# Minibinder variants against a GFA family protein

The binder covers a patch of β-strands and surrounding loops on a GFA family protein from Actinomycetota. Small and hydrophobic residues line the strands, while several arginines sit around the edge.

Target sequence: MATLRGSCQCGGVRFELPDHFLSMSFCHCATCKKISGGVGTASGGVRTESIRLLAGEELVRTYQPEEGSAKTFCSVCGSNLFGSGWPNSEFTSVRLSAIDTPFEKRPDGHIYVRSLAAWETLPDDGLERFEAGRRS

Starting binder, 72 residues: GVHVYVENYDPAKMSRAELLGAREALLAKLAETEAKAEETSQTPEDSEDDMQYDFMIVFINDQLEEIEELLA

Predicted structure:
């Protein structure tokens, strides 16, 4: 099984993960837009134990709201690296934008399209669209 | 992994009876997770819970596929 490498923009945090994702989604919820500063996030799930930090553990910072999932980012450059699950849950949501190694698997759906902002449009890419999560 | 839901989970070494028990436990966890995913889809704006449930659902189905191959 191939190994993918990921990093933050400044290069201070570096990690590895397997090229094996449980699922992948484009998310359009309000929280994802706020943390990305754009049109949402693209994320894939892996087992948390399969992620190996190679450098910059001291730079990794987590925002944990009272309600909702933690968000994990580089404290130097602000790059969002992980959504939920890091470091102690069984699965971690990894931001695809943080992965440097090319890989073939692609998101197969758009989630939380009910939260699409008035200034956004969705691509005509044929992917499934869910009002909220994949069970919506 | 799976050992959180099934004690001593090693499908290659398990008897047929152990595989049937593991299948039943995984099916129960799957149903529980699917129900939670449906409940979460009715609440506001944190997609990460939905993604975590989807990761679990895919993971469990992968394990069930392996078990079904061994039972065949």
């Amino acid at each position: 099984m191939a190994t993918l490498r990921g990093s933050c923009q400044c290069g201070g945090v570096r990690f590895e993960l397997p090229d094996h994702f449980l699922s992948m989604s484009f998310c359009h919820c309000a929280t994802c837009k706020k943390i990305s500063g754009g049109v949402g996030t693209a994320s894939g799930g892996v087992r948390t134990e399969s992620i190996r930090l190679l450098a910059g553990e001291e730079l990794v910072r987590t925002y944990q709201p009272e309600e909702g999932s933690a968000k994990t980012f580089c404290s130097v450059c602000g790059s969002n690296l992980f959504g939920s699950g890091w470091p102690n849950s069984e699965f971690t949501s990894v931001r695809l934008s943080a992965i440097d190694t090319p890989f073939e698997k692609r998101p197969d759906g758009h989630i939380y399209v009910r939260s699409l902002a008035a200034w956004e449009t969705l691509p005509d890419d044929g992917l499934e669209r869910f009002e909220a999560g994949r069970r919506s | 992994g799976v050992h959180v839901y099934v004690e001593n989970y090693d499908p290659a070494k398990m008897s047929r009876a152990e595989l049937l028990g593991a299948r039943e436990a995984l099916l129960a966890k799957l149903a529980e997770t699917e129900a939670k995913a449906e409940e979460t889809s009715q609440t506001p704006e944190d997609s990460e819970d939905d993604m975590q449930y989807d990761f679990m659902i895919v993971f469990i189905n992968d394990q069930l596929e392996e078990i079904e191959e061994l039972l065949a």

The binder's second helix lies across target L22, F91, S93 and I111. Its first helix reaches the target's C-terminal tail, and the connecting loop passes near target S69. A structure prediction model supplies every structure and every effect on binding described here, and none has been measured.

Each candidate is made from the running best and compared with it. Swaps and numbered positions always refer to the binder, and named residues such as F91 belong to the target unless marked as the binder's.

## The second helix and the N-terminal segment

The first candidate combines D to Y at position 54 with F to D at position 59, and ranks level with the start. Tyrosine lies against S23 and R134, where aspartate made a hydrogen bond and a salt bridge. The new aspartate at 59 pairs with R47 but also approaches the like charge of E90. The binder shifts on the target, and gains and losses may cancel.

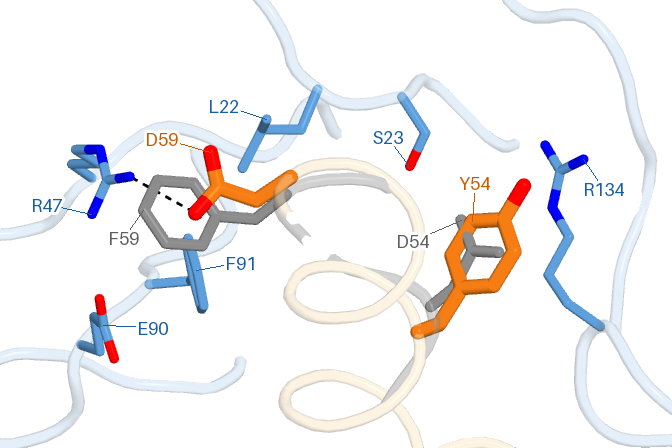
D to Y at position 54 and F to D at position 59 near S23, R47, E90 and R134, with old side chains gray, new ones orange and target residues blue. In every panel, a dashed line is a polar contact in that particular model; the text follows the consensus of the predictions, so the two can differ.

V to I at position 58 with F to Y at position 59 is predicted to be neutral. Both swaps are conservative: isoleucine rests on L22 as valine does, and tyrosine keeps a ring against L22 and F91 while also reaching R47.

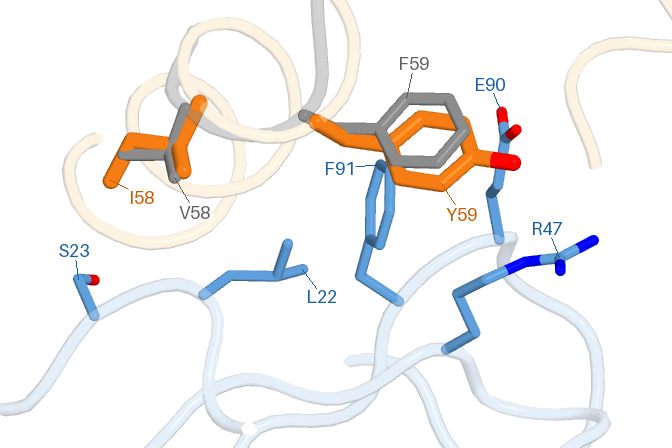
V to I at position 58 and F to Y at position 59, beside L22, R47 and F91.

Pairing D to V at position 50 with M to K at position 51 leaves the ranking about unchanged. Position 50 lets go of Y112 and G133, and position 51 moves from I111 to S84. New hydrogen bonds from binder Q42 to R114 and binder T43 to Y112 may compensate.

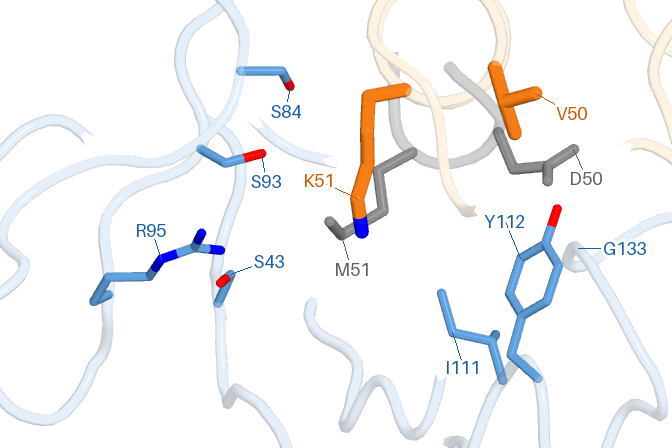
D to V at position 50 and M to K at position 51, with S84, I111, Y112 and G133.

In the N-terminal segment, Y to N at position 5 scores about even with the start. The shorter asparagine loses tyrosine's hydrogen bond to E90 and finds no lasting partner, which suggests that this bond contributes little here.

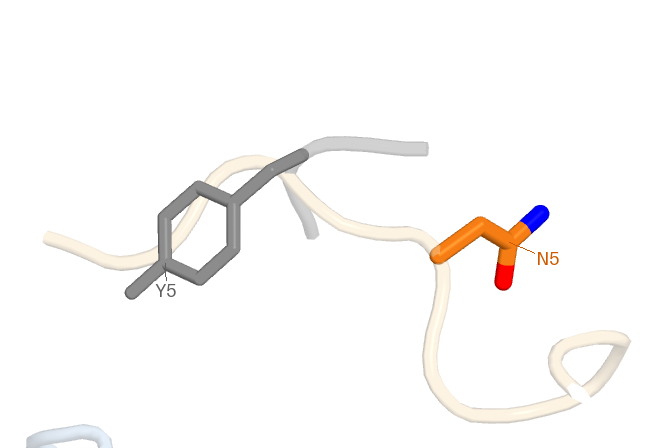
Y to N at position 5, with the old binder laid onto the new pose and no target residue near enough to draw.

S to H at position 47 plus F to Y at position 55 is expected to neither help nor hurt. Histidine only grazes Y112, whereas serine sits against both C29 and Y112. Tyrosine retains most of phenylalanine's contacts on the strands, losing G44 and adding a hydrogen bond to S93. The start remains the running best.

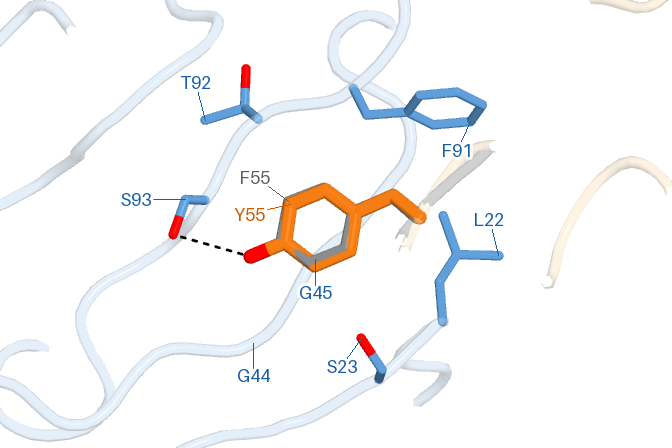
F to Y at position 55, among L22, G45, F91 and S93.

## The connecting loop and the Y112 edge

With E to Q at position 45, the candidate ranks higher and becomes the running best. Glutamate's hydrogen bonds to S115 and the A30 backbone give way to one from the binder's backbone to Y112. Neighboring binder P44 settles against R114 and A132, while binder D46 leaves G68 and S69. The benefit may come from a repositioned loop, since the new bond does not use the glutamine side chain.

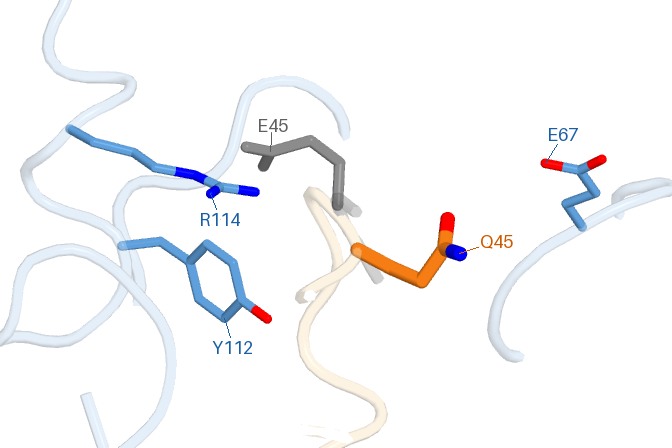
E to Q at position 45 near E67, Y112 and R114, with the old binder laid onto the new pose.

P to S at position 44 with D to E at position 54 makes little predicted difference. Serine keeps the backbone bond to R114 but lacks the proline ring that touches R114 and A132. The longer glutamate stays against R134 and adds a salt bridge to R135, possibly offsetting that loss.

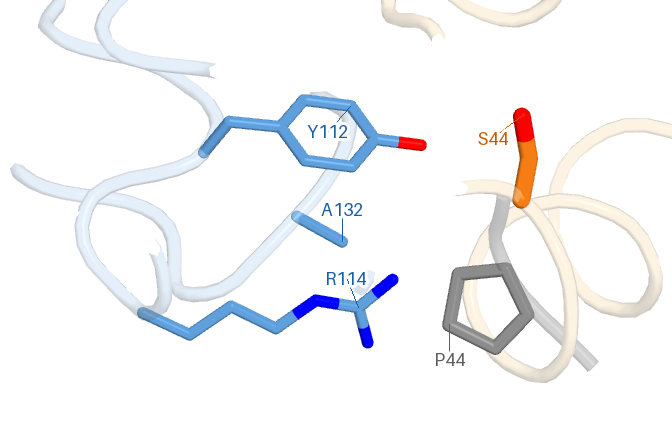
P to S at position 44, next to Y112, R114 and A132.

D to V at position 50 together with V to G at position 58 is predicted to boost binding, and both swaps carry forward. Valine gives up aspartate's hydrogen bond to Y112 but this time stays against Y112 and G133, perhaps sparing the cost of partly burying a charge. Glycine nearly loses contact with L22. Neither swap is tested alone, so the credit cannot be divided.

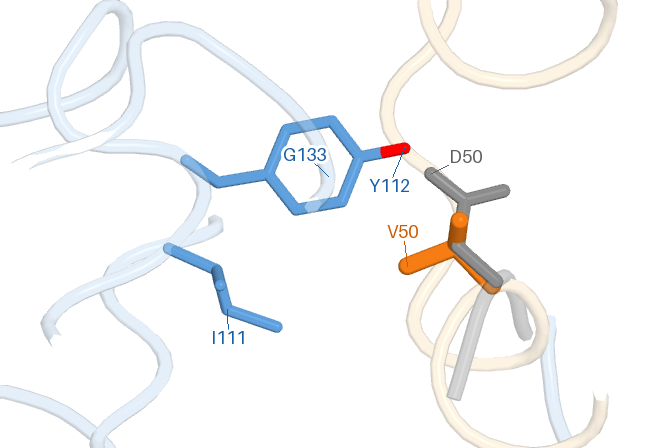
D to V at position 50, beside I111, Y112 and G133.

## The strand face

A candidate carrying E to D at position 48 and F to W at position 55 scores far below the running best. Aspartate keeps the salt bridges to K71 and R95 but exchanges C32 and T41 for G83, S84 and S93. Tryptophan loses G44 and hydrogen bonds to the S23 backbone, while the binder's loop loses backbone bonds to R114. The larger ring may unsettle the fit, although the shorter acid could also contribute.

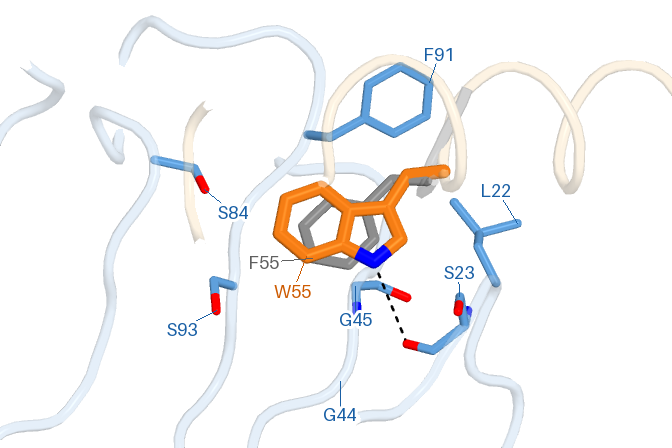
F to W at position 55, surrounded by L22, S23, G44, G45 and F91.

F to M at position 55 with D to Q at position 62 is predicted to be deleterious. Methionine keeps G45, F91 and S93 and adds T92, but leaves L22, S23 and G44. Glutamine preserves the hydrogen bond to H20, so the likelier cause is replacing a flat ring with a flexible chain that covers the strands less well.

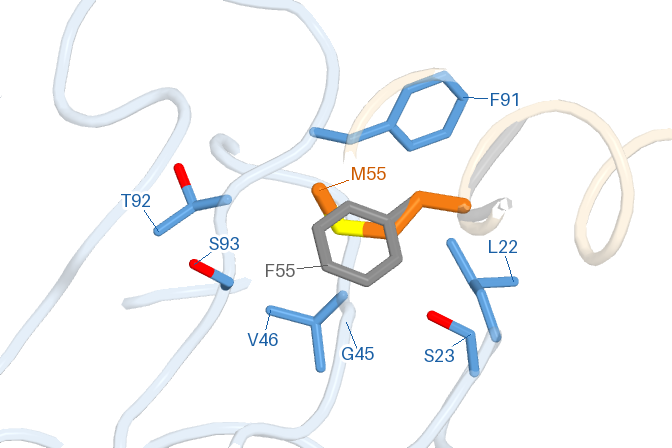
F to M at position 55, with L22, G45, F91, T92 and S93.

Combining S to M at position 47 with M to I at position 56 ranks lower. Methionine at 47 touches C27, C29 and Y112 but lacks serine's backbone bond to Y112, while position 56 stays on F91. Added bulk near the loop or β-branching within the helix could be responsible; the contacts do not settle which.

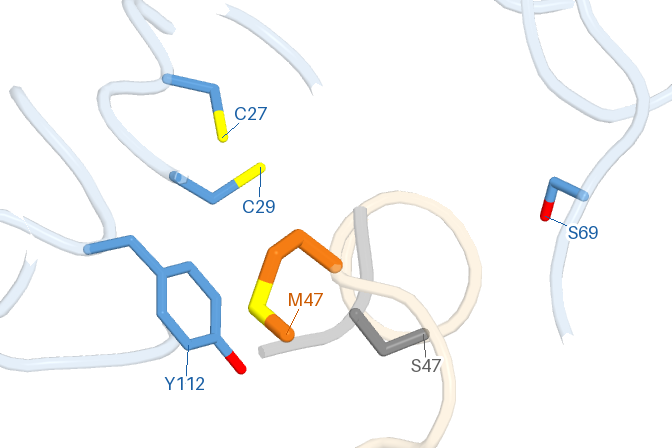
S to M at position 47, near C27, C29 and Y112.

## The second helix and its flanking contacts

Q to R at position 45 and S to D at position 47 together rank alongside the running best. Arginine turns a hydrogen bond with E67 into a salt bridge, and aspartate keeps the backbone bond to Y112. Charge pairs exposed to water often add little, which may apply here.

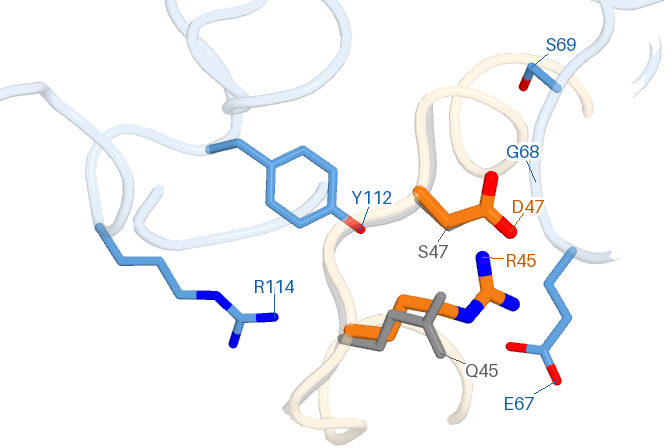
Q to R at position 45 and S to D at position 47, with E67, S69 and Y112.

For M to Q at position 51 with M to R at position 56, the prediction is neutral. The new side chains maintain the methionines' respective contacts with I111 and F91, and arginine adds a salt bridge to E90. Neither site appears to require methionine.

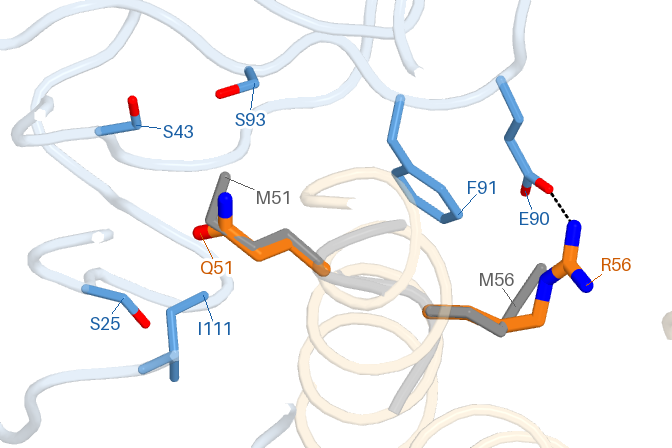
M to Q at position 51 and M to R at position 56, beside E90, F91 and I111.

P to S at position 44 with S to G at position 47 is predicted to be beneficial, giving a new running best. Position 44 moves its backbone bond from R114 to Y112, while glycine gives up serine's bond to Y112 and only brushes the target. Binder D46 gains a hydrogen bond to the S69 backbone and a salt bridge to K71. Both swaps allow more backbone freedom, which may let the loop settle more favorably.

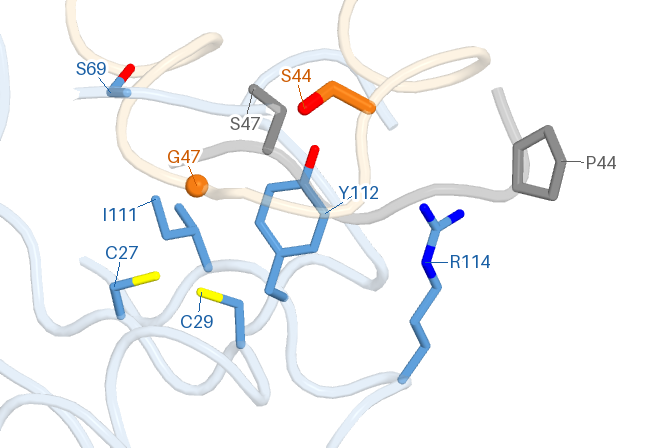
P to S at position 44 and S to G at position 47, near C29, S69, Y112 and R114.

Y to H at position 5 plus Q to E at position 45 scores on a par with the running best. Histidine hydrogen bonds to E90, which tyrosine now scarcely reaches, and glutamate converts a hydrogen bond with R114 into a salt bridge. Binder D54 loses its bridge to R135, perhaps balancing these gains.

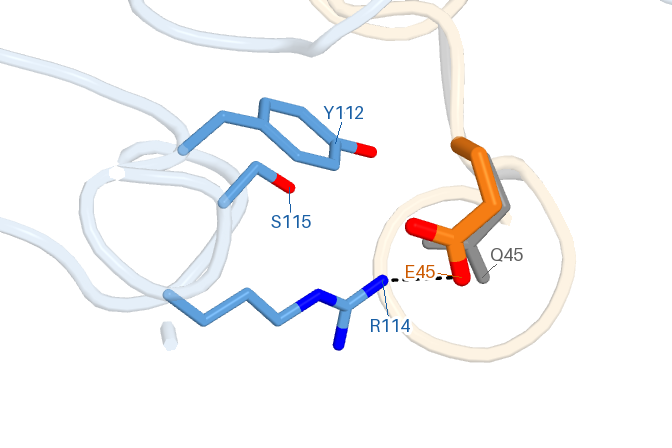
Q to E at position 45, alongside Y112, R114 and S115.

The ranking holds steady with Q to T at position 45 and E to D at position 48. Threonine drops the hydrogen bond to R114. Aspartate loses glutamate's bonds to S84 but keeps S93 and R95 and gains K71. Tolerance of the shorter acid points toward tryptophan as the cause of the earlier large drop, though the surrounding sequence differs.

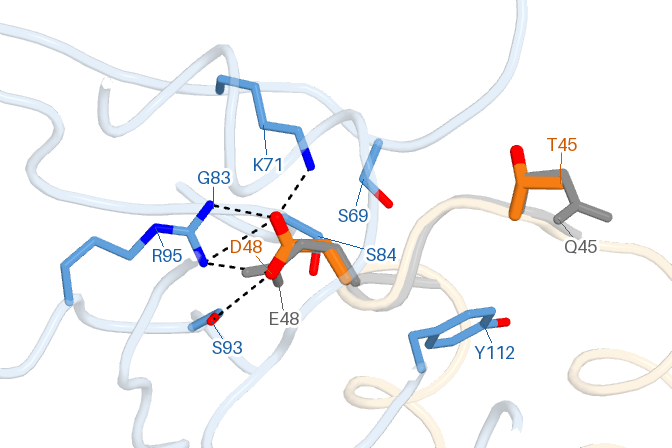
Q to T at position 45 and E to D at position 48, with K71, S84, R95 and Y112.

## The N-terminal segment and the E90 loop

Y to H at position 5 with M to A at position 56 scores above the running best, and both swaps are kept. Histidine again turns a faint contact with E90 into a hydrogen bond, and alanine still touches F91. Binder H3 reaches S89, and binder V6 engages E90 and F91. Since histidine brought no gain in its earlier pairing, the smaller alanine may help by making room for this segment, but neither swap is isolated.

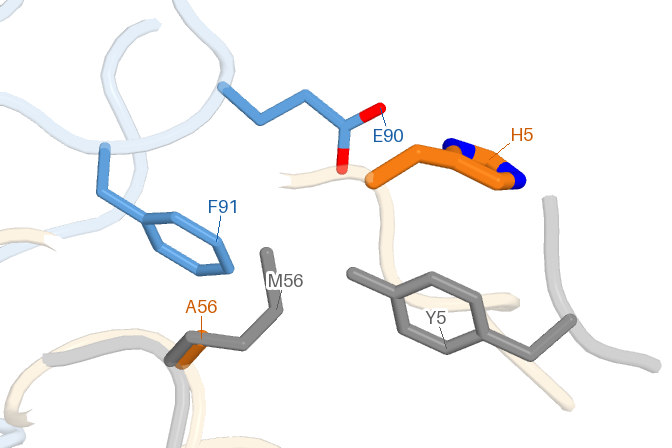
Y to H at position 5 and M to A at position 56 near E90 and F91, with the old binder laid onto the new pose.

V to L at position 2 with Q to A at position 45 is expected to have little effect. Leucine replaces glancing contacts with a backbone hydrogen bond to S89. Position 45 hardly meets the target with either residue, so its side chain seems dispensable in this pose.

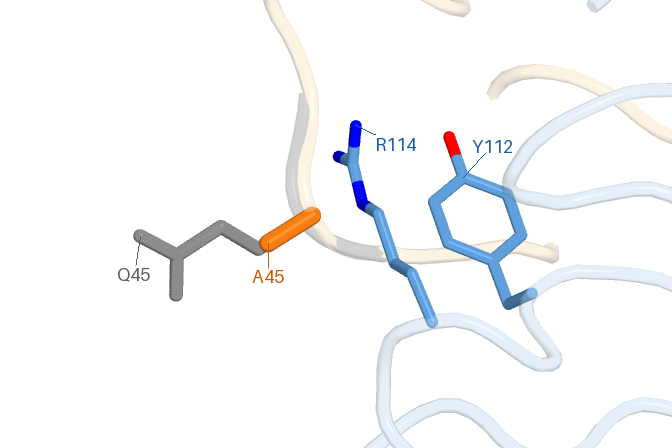
Q to A at position 45, near Y112 and R114.

On its own, V to A at position 6 is predicted to diminish binding. Valine lies against F91 and bonds to E90 through its backbone, whereas alanine holds neither contact. Binder H5 also loses E90, suggesting that valine's hydrophobic contact keeps the neighboring chain in place.

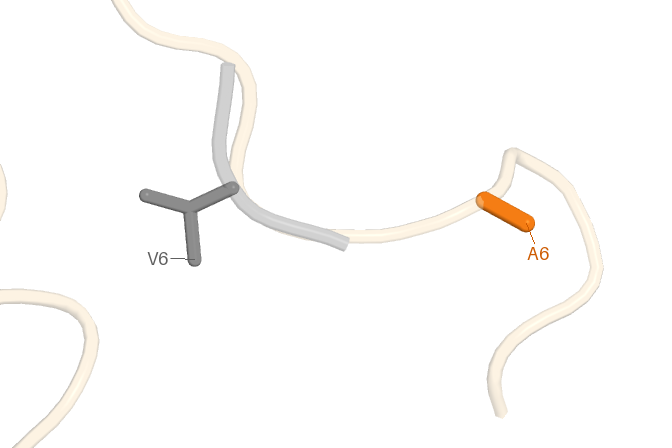
V to A at position 6, with the old binder laid onto the new pose and no target residue within drawing range.

## The whole interface

The best design overall is the candidate that adds Y to H at position 5 and M to A at position 56. It inherits binder S44, Q45, G47, V50 and G58, ranks far higher than the start, and has a confidently predicted interface.

Final sequence: GVHVHVENYDPAKMSRAELLGAREALLAKLAETEAKAEETSQTSQDGEDVMQYDFAIGFINDQLEEIEELLA

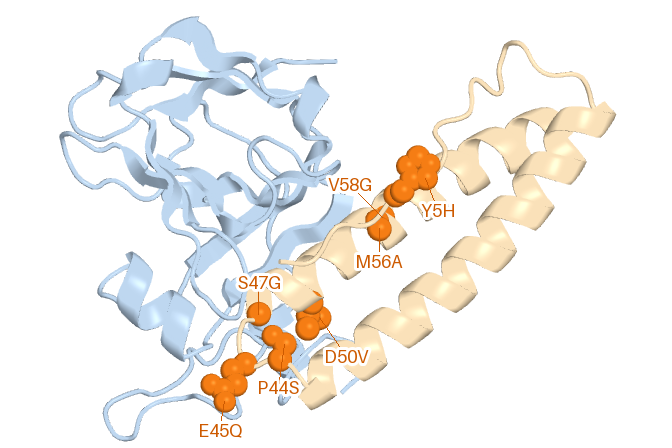
The final complex, with the target pale blue, the binder pale orange and side chains that differ from the start as orange spheres.

On the strand face, the predictions favor a single aromatic ring at position 55, either phenylalanine or tyrosine. Around it, the best design has an acid at 48 paired with R95, glutamine at 52 bonded to S84, and phenylalanine at 59 against L22 and F91. Positions 51, 54 and 59 tolerate varied chemistry in the pairs tried.

At the edges, the predictions favor valine at 6 against F91, with histidine at 5 and alanine at 56 as a pair. They also favor serine at 44 with glycine at 47, and valine at 50 with glycine at 58. Glutamine is preferred to glutamate at 45 in the starting loop, but the position is permissive in later designs.

The clearest swap to avoid is alanine at 6. Tryptophan or methionine at 55, and methionine at 47 with isoleucine at 56, also appear unfavorable, though that evidence comes only from paired swaps.